The target is a winged helix-turn-helix transcriptional regulator from Bacteroidota: MRRDVFQAIADPTRRQILMSLTRERKPVNALADQFEMTRQAVSFHLKFLQECGVISEEQEGRERFCQLEADKLSDVADWIEPFRKL

The starting nanobody, numbered sequentially along its chain, is: EVQLVESGGGLVRAGGSLRLSCAASLRTSTFSSLDFGWFRQDPGKEREFVAAIYSIGGSTSYPDSVKGRFTISKDNARNAVYLQMNNLKPEDTAVYYCAVMIQNPRLGRSQLYWGQGTQVTVSS

Here is the predicted structure of the unmutated complex.
Amino acid sequence: MRRDVFQAIADPTRRQILMSLTRERKPVNALADQFEMTRQAVSFHLKFLQECGVISEEQEGRERFCQLEADKLSDVADWIEPFRKL
Amino acid sequence: EVQLVESGGGLVRAGGSLRLSCAASLRTSTFSSLDFGWFRQDPGKEREFVAAIYSIGGSTSYPDSVKGRFTISKDNARNAVYLQMNNLKPEDTAVYYCAVMIQNPRLGRSQLYWGQGTQVTVSS
């Protein structure tokens, strides 16, 4: 069973990481630099996001790239939509 | 404000088992709401992710190298985190560190806080 995508976005740091991936995939080191976090701290969050299915990782040479799996956020979008008209 | 103390390391033969413990001393009442993990490190290398346990939903994560052999668990009543390591291999030899993810309100970002580490040595 896939982990709950709402848990992926519950943490503000994880939301910022996902936002950063909306335009392009990024190396893990670039995310660490962008957020002024250690590589280990970023990896901790990335593993959670990967287990939730909202990102994927690909090794290219010495670098590991992260990309958004935006279609996995549809449950959040569907849940929020009724609230937009209130 | 956070102290993590690891124990349970030692020398074990390949195929054996060890259970690591991490005692957390926190000034807050939020142990049950925090995410914890285990990392390991060879000399001269970066710390490598080994396991995480997340407070929301109680889910766990592992890299493929340890999945099925290692199990992280959390005892909220004792403020302790554990790593059960089964079917140990020589490549599991490392210093193992307990870690906790805590929000830094000044930066609006999370940071890992570390224990002192405990040595695990797996002989052939």
């Amino acid at each position: 069973m896939r982990r709950d995508v709402f848990q992926a976005i519950a943490d503000p740091t994880r939301r910022q990481i996902l936002m950063s991936l909306t335009r392009e995939r990024k190396p893990v080191n670039a995310l660490a630099d962008q957020f002024e976090m250690t590589r280990q701290a970023v990896s901790f969050h990335l593993k959670f996001l990967q287990e939730c299915g909202v990102i994927s990782e690909e090794q290219e040479g010495r670098e590991r790239f992260c990309q958004l799996e935006a279609d996995k956020l549809s449950d959040v979008a569907d849940w929020i939509e009724p609230f937009r008209k209130l | 404000e956070v102290q993590l103390v690891e124990s349970g390391g030692g020398l074990v033969r390949a195929g054996g088992s060890l259970r690591l413990s991490c005692a957390a001393s926190l000034r807050t009442s939020t142990f049950s709401s925090l995410d914890f993990g285990w990392f390991r490190q060879d000399p001269g290398k970066e710390r490598e992710f080994v396991a995480a346990i997340y407070s929301i939903g109680g889910s766990t994560s592992y890299p493929d190298s340890v999945k099925g052999r290692f199990t992280i668990s959390k005892d909220n009543a004792r403020n302790a985190v554990y790593l059960q390591m089964n079917n140990l291999k020589p490549e599991d030899t490392a210093v193992y560190y307990c870690a906790v993810m805590i929000q830094n309100p000044r930066l609006g970002r999370s940071q890992l806080y570390w224990g002192q580490g405990t040595q695990v040595t797996v002989s052939s």

Nothing here is measured: all structures and effects on binding are computed predictions.

Problem: How does the starting nanobody, the first parent, respond to Ile56 to Ser and Thr60 to Lys in CDR2, plus Met101 to Asp in CDR3?

Solution: The mutant is about level by the score, so the parent stays. Ser56 keeps target Gln7 and adds Phe48, while Lys60 loses a backbone hydrogen bond to target Arg3. Asp101 hydrogen-bonds to target His45 but leaves Ala41 and sits near the like-charged Asp11. Gains and losses may cancel.

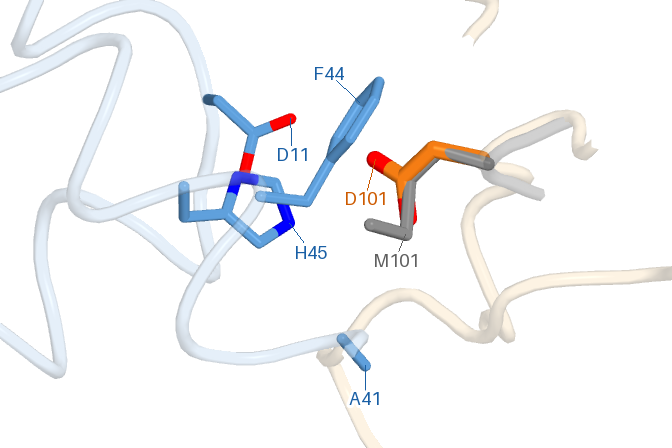
Met101 to Asp beside target Asp11, Ala41, Phe44 and His45, with the old side chain gray, the new orange and the target blue. The close-ups each come from a single predicted structure, whose polar contacts are dashed; the text goes by what most predictions agree on, which may be fewer bonds.

Problem: What comes of Phe36 to Tyr in CDR1?

Solution: The score hardly moves, and the parent remains. Either ring only grazes target Phe44, so the hydroxyl probably has little to do. A new hydrogen bond from binder Glu46 to target Gln40 brings no evident benefit.

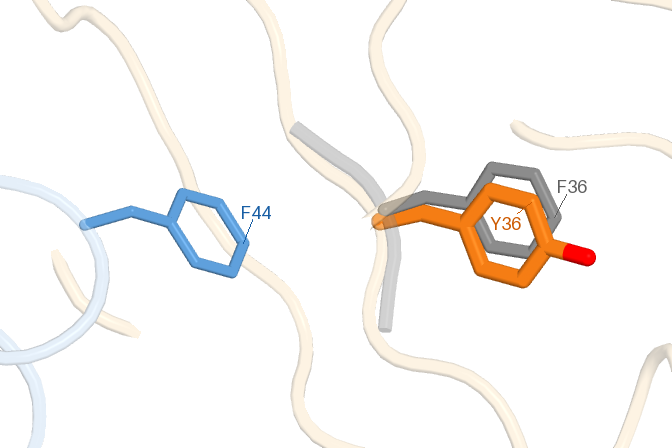
Phe36 to Tyr beside target Phe44.

Problem: How does Gly108 to Lys in CDR3 fare?

Solution: It ties with the parent and is not kept. Glycine brushes target Thr13 and Gln16. Lysine hydrogen-bonds to Gln16, but through its backbone, so the charged side chain seems to add little.

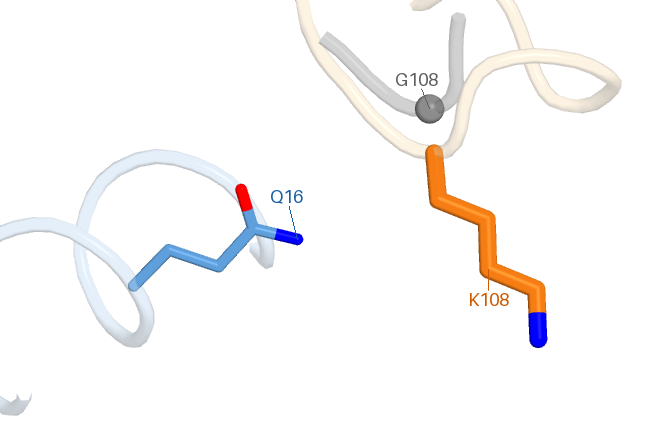
Gly108 to Lys beside target Gln16.

Problem: What does Ser61 to Glu in CDR2 do?

Solution: This mutant is far inferior by the score and is dropped. Serine rests against target Glu51, whereas the mutant has no reliably modelled placement. A larger, negative side chain may crowd and repel that glutamate.

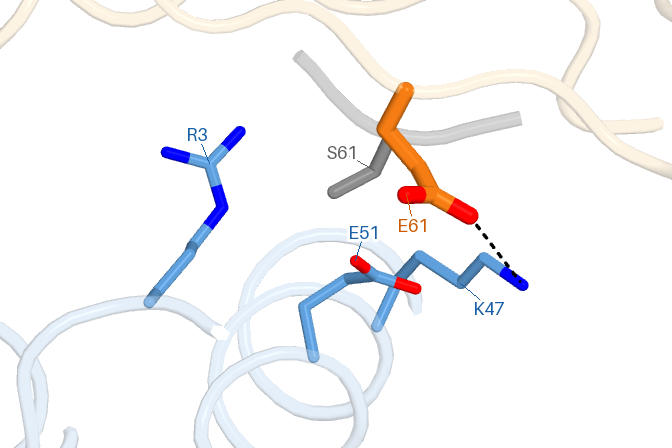
Ser61 to Glu near target Arg3, Lys47 and Glu51.

Problem: What follows from Asp35 to Asn, Tyr54 to Thr and Gly108 to Phe, one in each CDR?

Solution: By the score the trio is far inferior, and the parent stands. No trustworthy complex emerges. In the parent, Asp35 touches target Phe44, and Tyr54 lies against Phe44 and Phe48. Losing that ring is a plausible cause, but the three mutations cannot be separated.

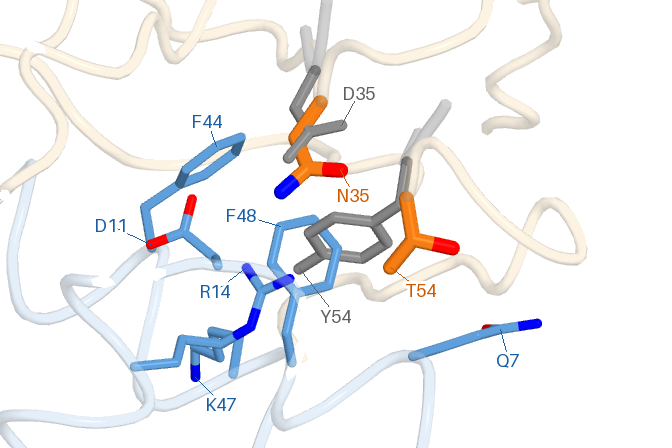
Tyr54 to Thr and Asp35 to Asn near target Arg14, Phe44, Lys47 and Phe48.

Problem: How do Phe36 to Tyr in CDR1, Tyr54 to Phe in CDR2 and Gln111 to Glu in CDR3 perform together?

Solution: The mutant is superior by the score and becomes the parent. Phe54 gives up tyrosine's hydrogen bond to the target Phe44 backbone, but keeps Phe44 and Phe48 and adds Lys47 and Glu51. Tyr36 stays peripheral, and neither residue at 111 makes lasting contact. Binder Ser110 gains a hydrogen bond to target Asp11, while binder Arg109 leaves target Phe35. Broader ring packing may help, though no mutation can be credited alone.

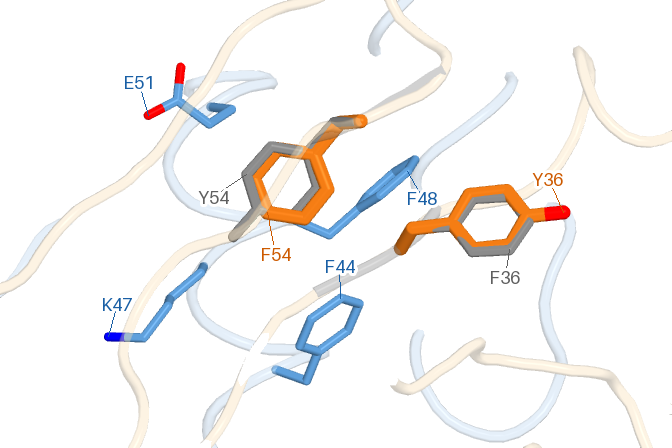
Tyr54 to Phe and Phe36 to Tyr, overlaid near target Phe44, Lys47, Phe48 and Glu51.

Problem: What is the effect of Ser110 to Arg in CDR3?

Solution: Arginine is superior by the score and is carried forward. Serine hydrogen-bonds to target Asp11 and, through its backbone, to Thr13. Arginine replaces these bonds with a salt bridge to Asp11, suggesting that this acidic loop residue prefers a positive partner.

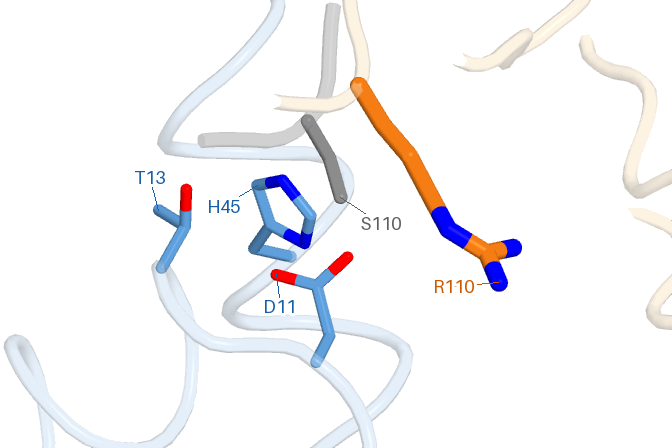
Ser110 to Arg beside target Asp11, Thr13 and His45.

Problem: How does CDR2 respond to Phe54 to Leu, Ile56 to Thr and Gly57 to Asp?

Solution: The result is far inferior by the score and is discarded. Its position on the target is uncertain. The mutations remove a ring that touches target Phe44 and Phe48, make the contact with target Gln7 more polar, and add a charge at 57. Any of these could be responsible.

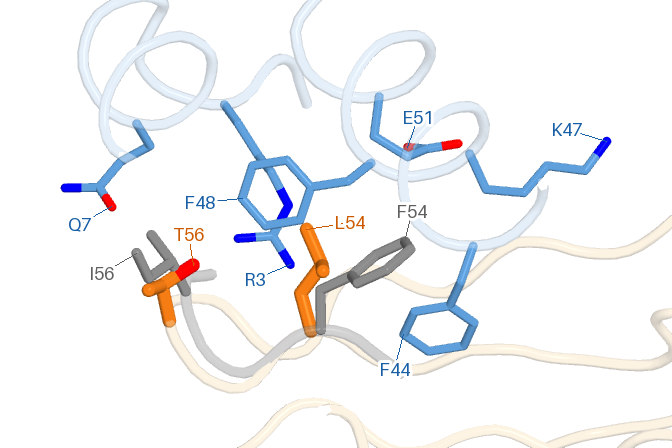
Phe54 to Leu and Ile56 to Thr, overlaid near target Gln7, Phe44 and Phe48.

Problem: Where does Arg110 to Tyr in CDR3 leave the design?

Solution: Far inferior by the score, so arginine stays. Tyrosine lies against target Asp11 and makes a backbone hydrogen bond to His45, but the salt bridge is gone. A bulky neutral ring seems a poor partner for a carboxylate.

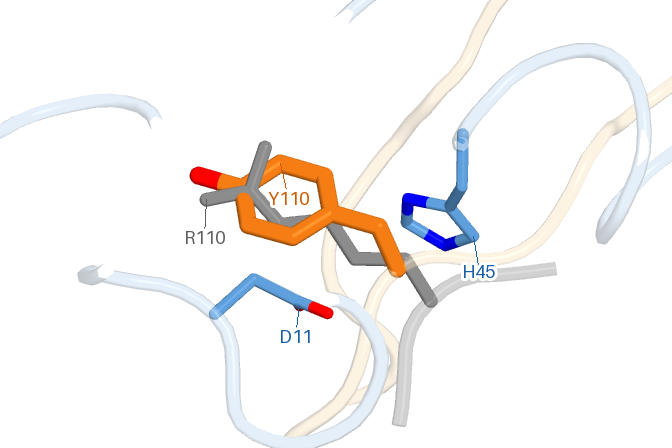
Arg110 to Tyr beside target Asp11 and His45.

Problem: What happens with Tyr36 to Asp, Phe54 to Trp and Arg109 to Tyr, one in each CDR?

Solution: The combination is inferior by the score and is set aside. Asp36 remains marginal, and Trp54 loses target Arg3 and Glu51. Tyr109 trades a hydrogen bond to the target Glu36 backbone for packing against Thr13, Gln16 and Phe35. Binder Asp35 leaves target Phe44 for a salt bridge with Arg14, and binder Arg47 loses its backbone bond to target Gln40. The new contacts apparently fail to cover the losses.

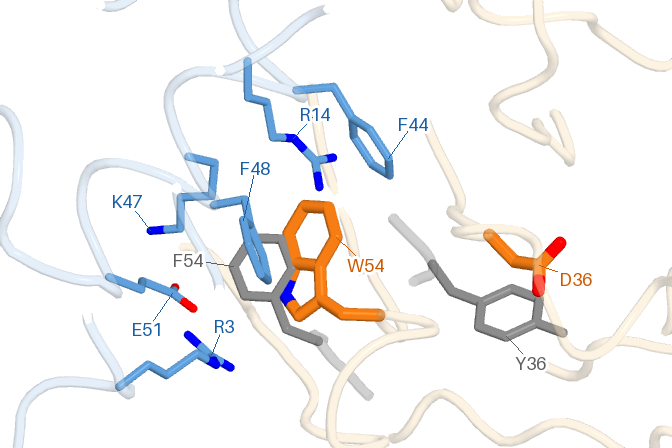
Phe54 to Trp and Tyr36 to Asp near target Arg3, Arg14, Phe44 and Glu51.

Problem: How does Met101 to Leu in CDR3 compare?

Solution: Leucine proves inferior by the score, and methionine is retained. Methionine spans target Ala41, Phe44 and His45, while leucine reaches only Phe44. Losing His45 may matter, since the level mutant carrying Asp101 keeps that contact, albeit alongside other mutations.

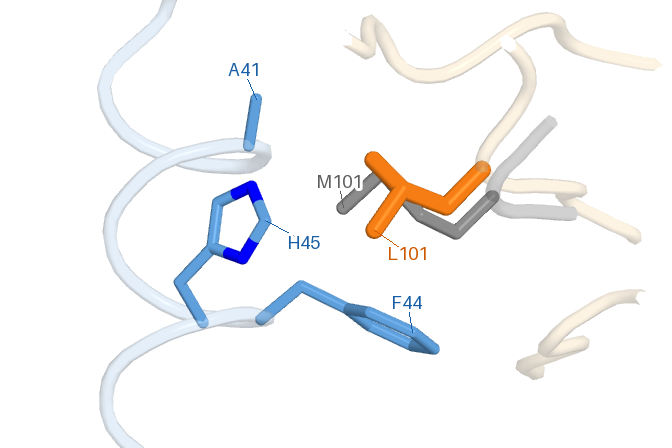
Met101 to Leu beside target Ala41, Phe44 and His45.

Problem: What does reversing the CDR1 mutation, Tyr36 to Phe, do?

Solution: The score is essentially unchanged, and Tyr36 stays. Both rings merely skim target Phe44. The earlier gain therefore probably comes from Phe54, Glu111 or both.

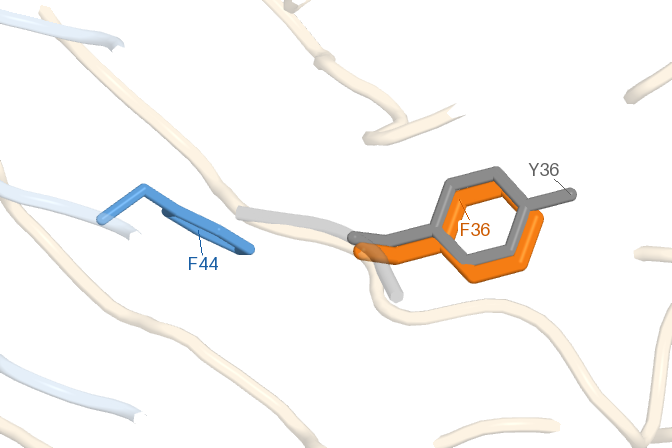
Tyr36 to Phe beside target Phe44.

Problem: What results from Ile56 to Val in CDR2, with Pro105 to Tyr and Arg110 to Ser in CDR3?

Solution: By the score this mutant is inferior, so it is not adopted. Val56 still touches target Gln7, and position 105 has no stable contact either way. Ser110 swaps the salt bridge to target Asp11 for its former hydrogen bonds. That is the likeliest cause, given the earlier direct comparison of serine and arginine.

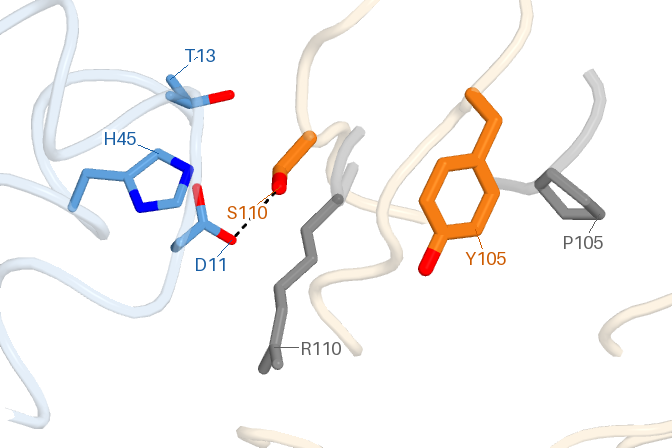
Arg110 to Ser and Pro105 to Tyr, with target Asp11, Thr13 and His45.

Problem: What does Gly57 to Leu in CDR2 bring?

Solution: The mutant is far superior by the score and takes over as parent. Glycine makes no lasting contact, but leucine nestles against target Asp4, Gln7, Phe48 and Cys52, and binder Ile56 now reaches Phe48 too. Leucine probably buries a partly hydrophobic patch that glycine leaves open.

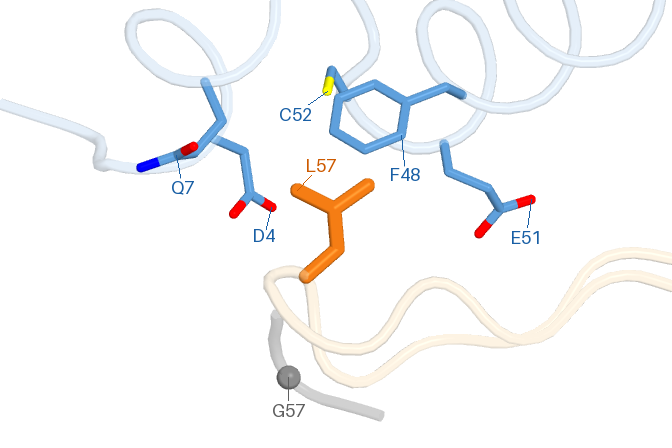
Gly57 to Leu among target Asp4, Gln7, Phe48, Glu51 and Cys52.

Problem: How does Phe54 to Trp in CDR2 fare alone?

Solution: The two are comparable by the score, and Phe54 remains. Both rings contact target Phe44, Lys47, Phe48 and Glu51. Neighboring binder residues adjust around Glu51, while binder Met101 loses target Ala41. The site seems to accept a larger ring without rewarding it.

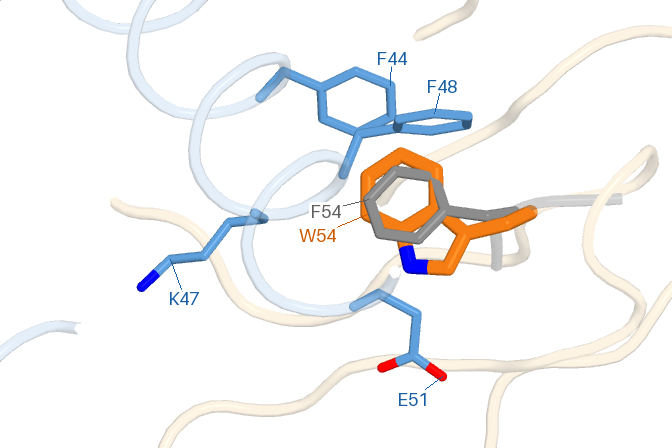
Phe54 to Trp beside target Phe44, Lys47, Phe48 and Glu51.

Problem: What is the outcome of Gly37 to Tyr in CDR1?

Solution: Tyrosine is far inferior by the score and is rejected. Glycine sits just within reach of target Phe44, and the mutant yields no dependable complex. There may be no room for a ring where Phe44 meets the binder.

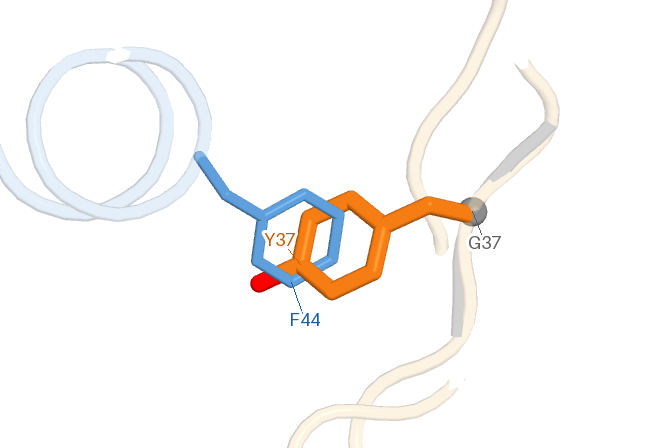
Gly37 to Tyr, overlaid beside target Phe44.

The best design carries Phe36 to Tyr, Tyr54 to Phe, Gly57 to Leu, Ser110 to Arg and Gln111 to Glu. It is far superior to the start by the score, with a confidently predicted interface: EVQLVESGGGLVRAGGSLRLSCAASLRTSTFSSLDYGWFRQDPGKEREFVAAIFSILGSTSYPDSVKGRFTISKDNARNAVYLQMNNLKPEDTAVYYCAVMIQNPRLGRRELYWGQGTQVTVSS

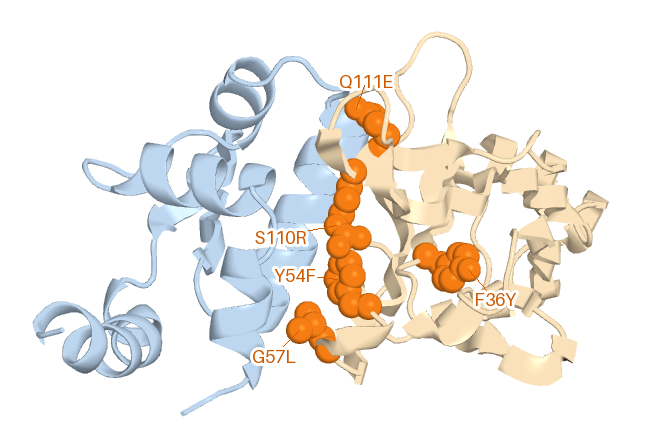
The final complex, with the target pale blue, the binder pale orange and side chains that differ from the start as orange spheres.

The predictions favor a binder that wraps the target helix from Gln40 to Cys52, especially Phe44, in nonpolar side chains. Binder Phe39, Phe49, Ala52, Leu112 and Trp114 contribute to that surface, though none is varied here. Binder position 54 suits an aromatic ring, 57 a leucine against target Phe48 and Cys52, and 101 a methionine reaching target His45. At the edge, the predictions favor arginine at binder 110, paired with target Asp11. They disfavor glutamate at binder 61 beside target Glu51, tyrosine at binder 37 or 110, and leucine at 101. Both mutants without a ring at 54 also fare badly, though each carries other mutations.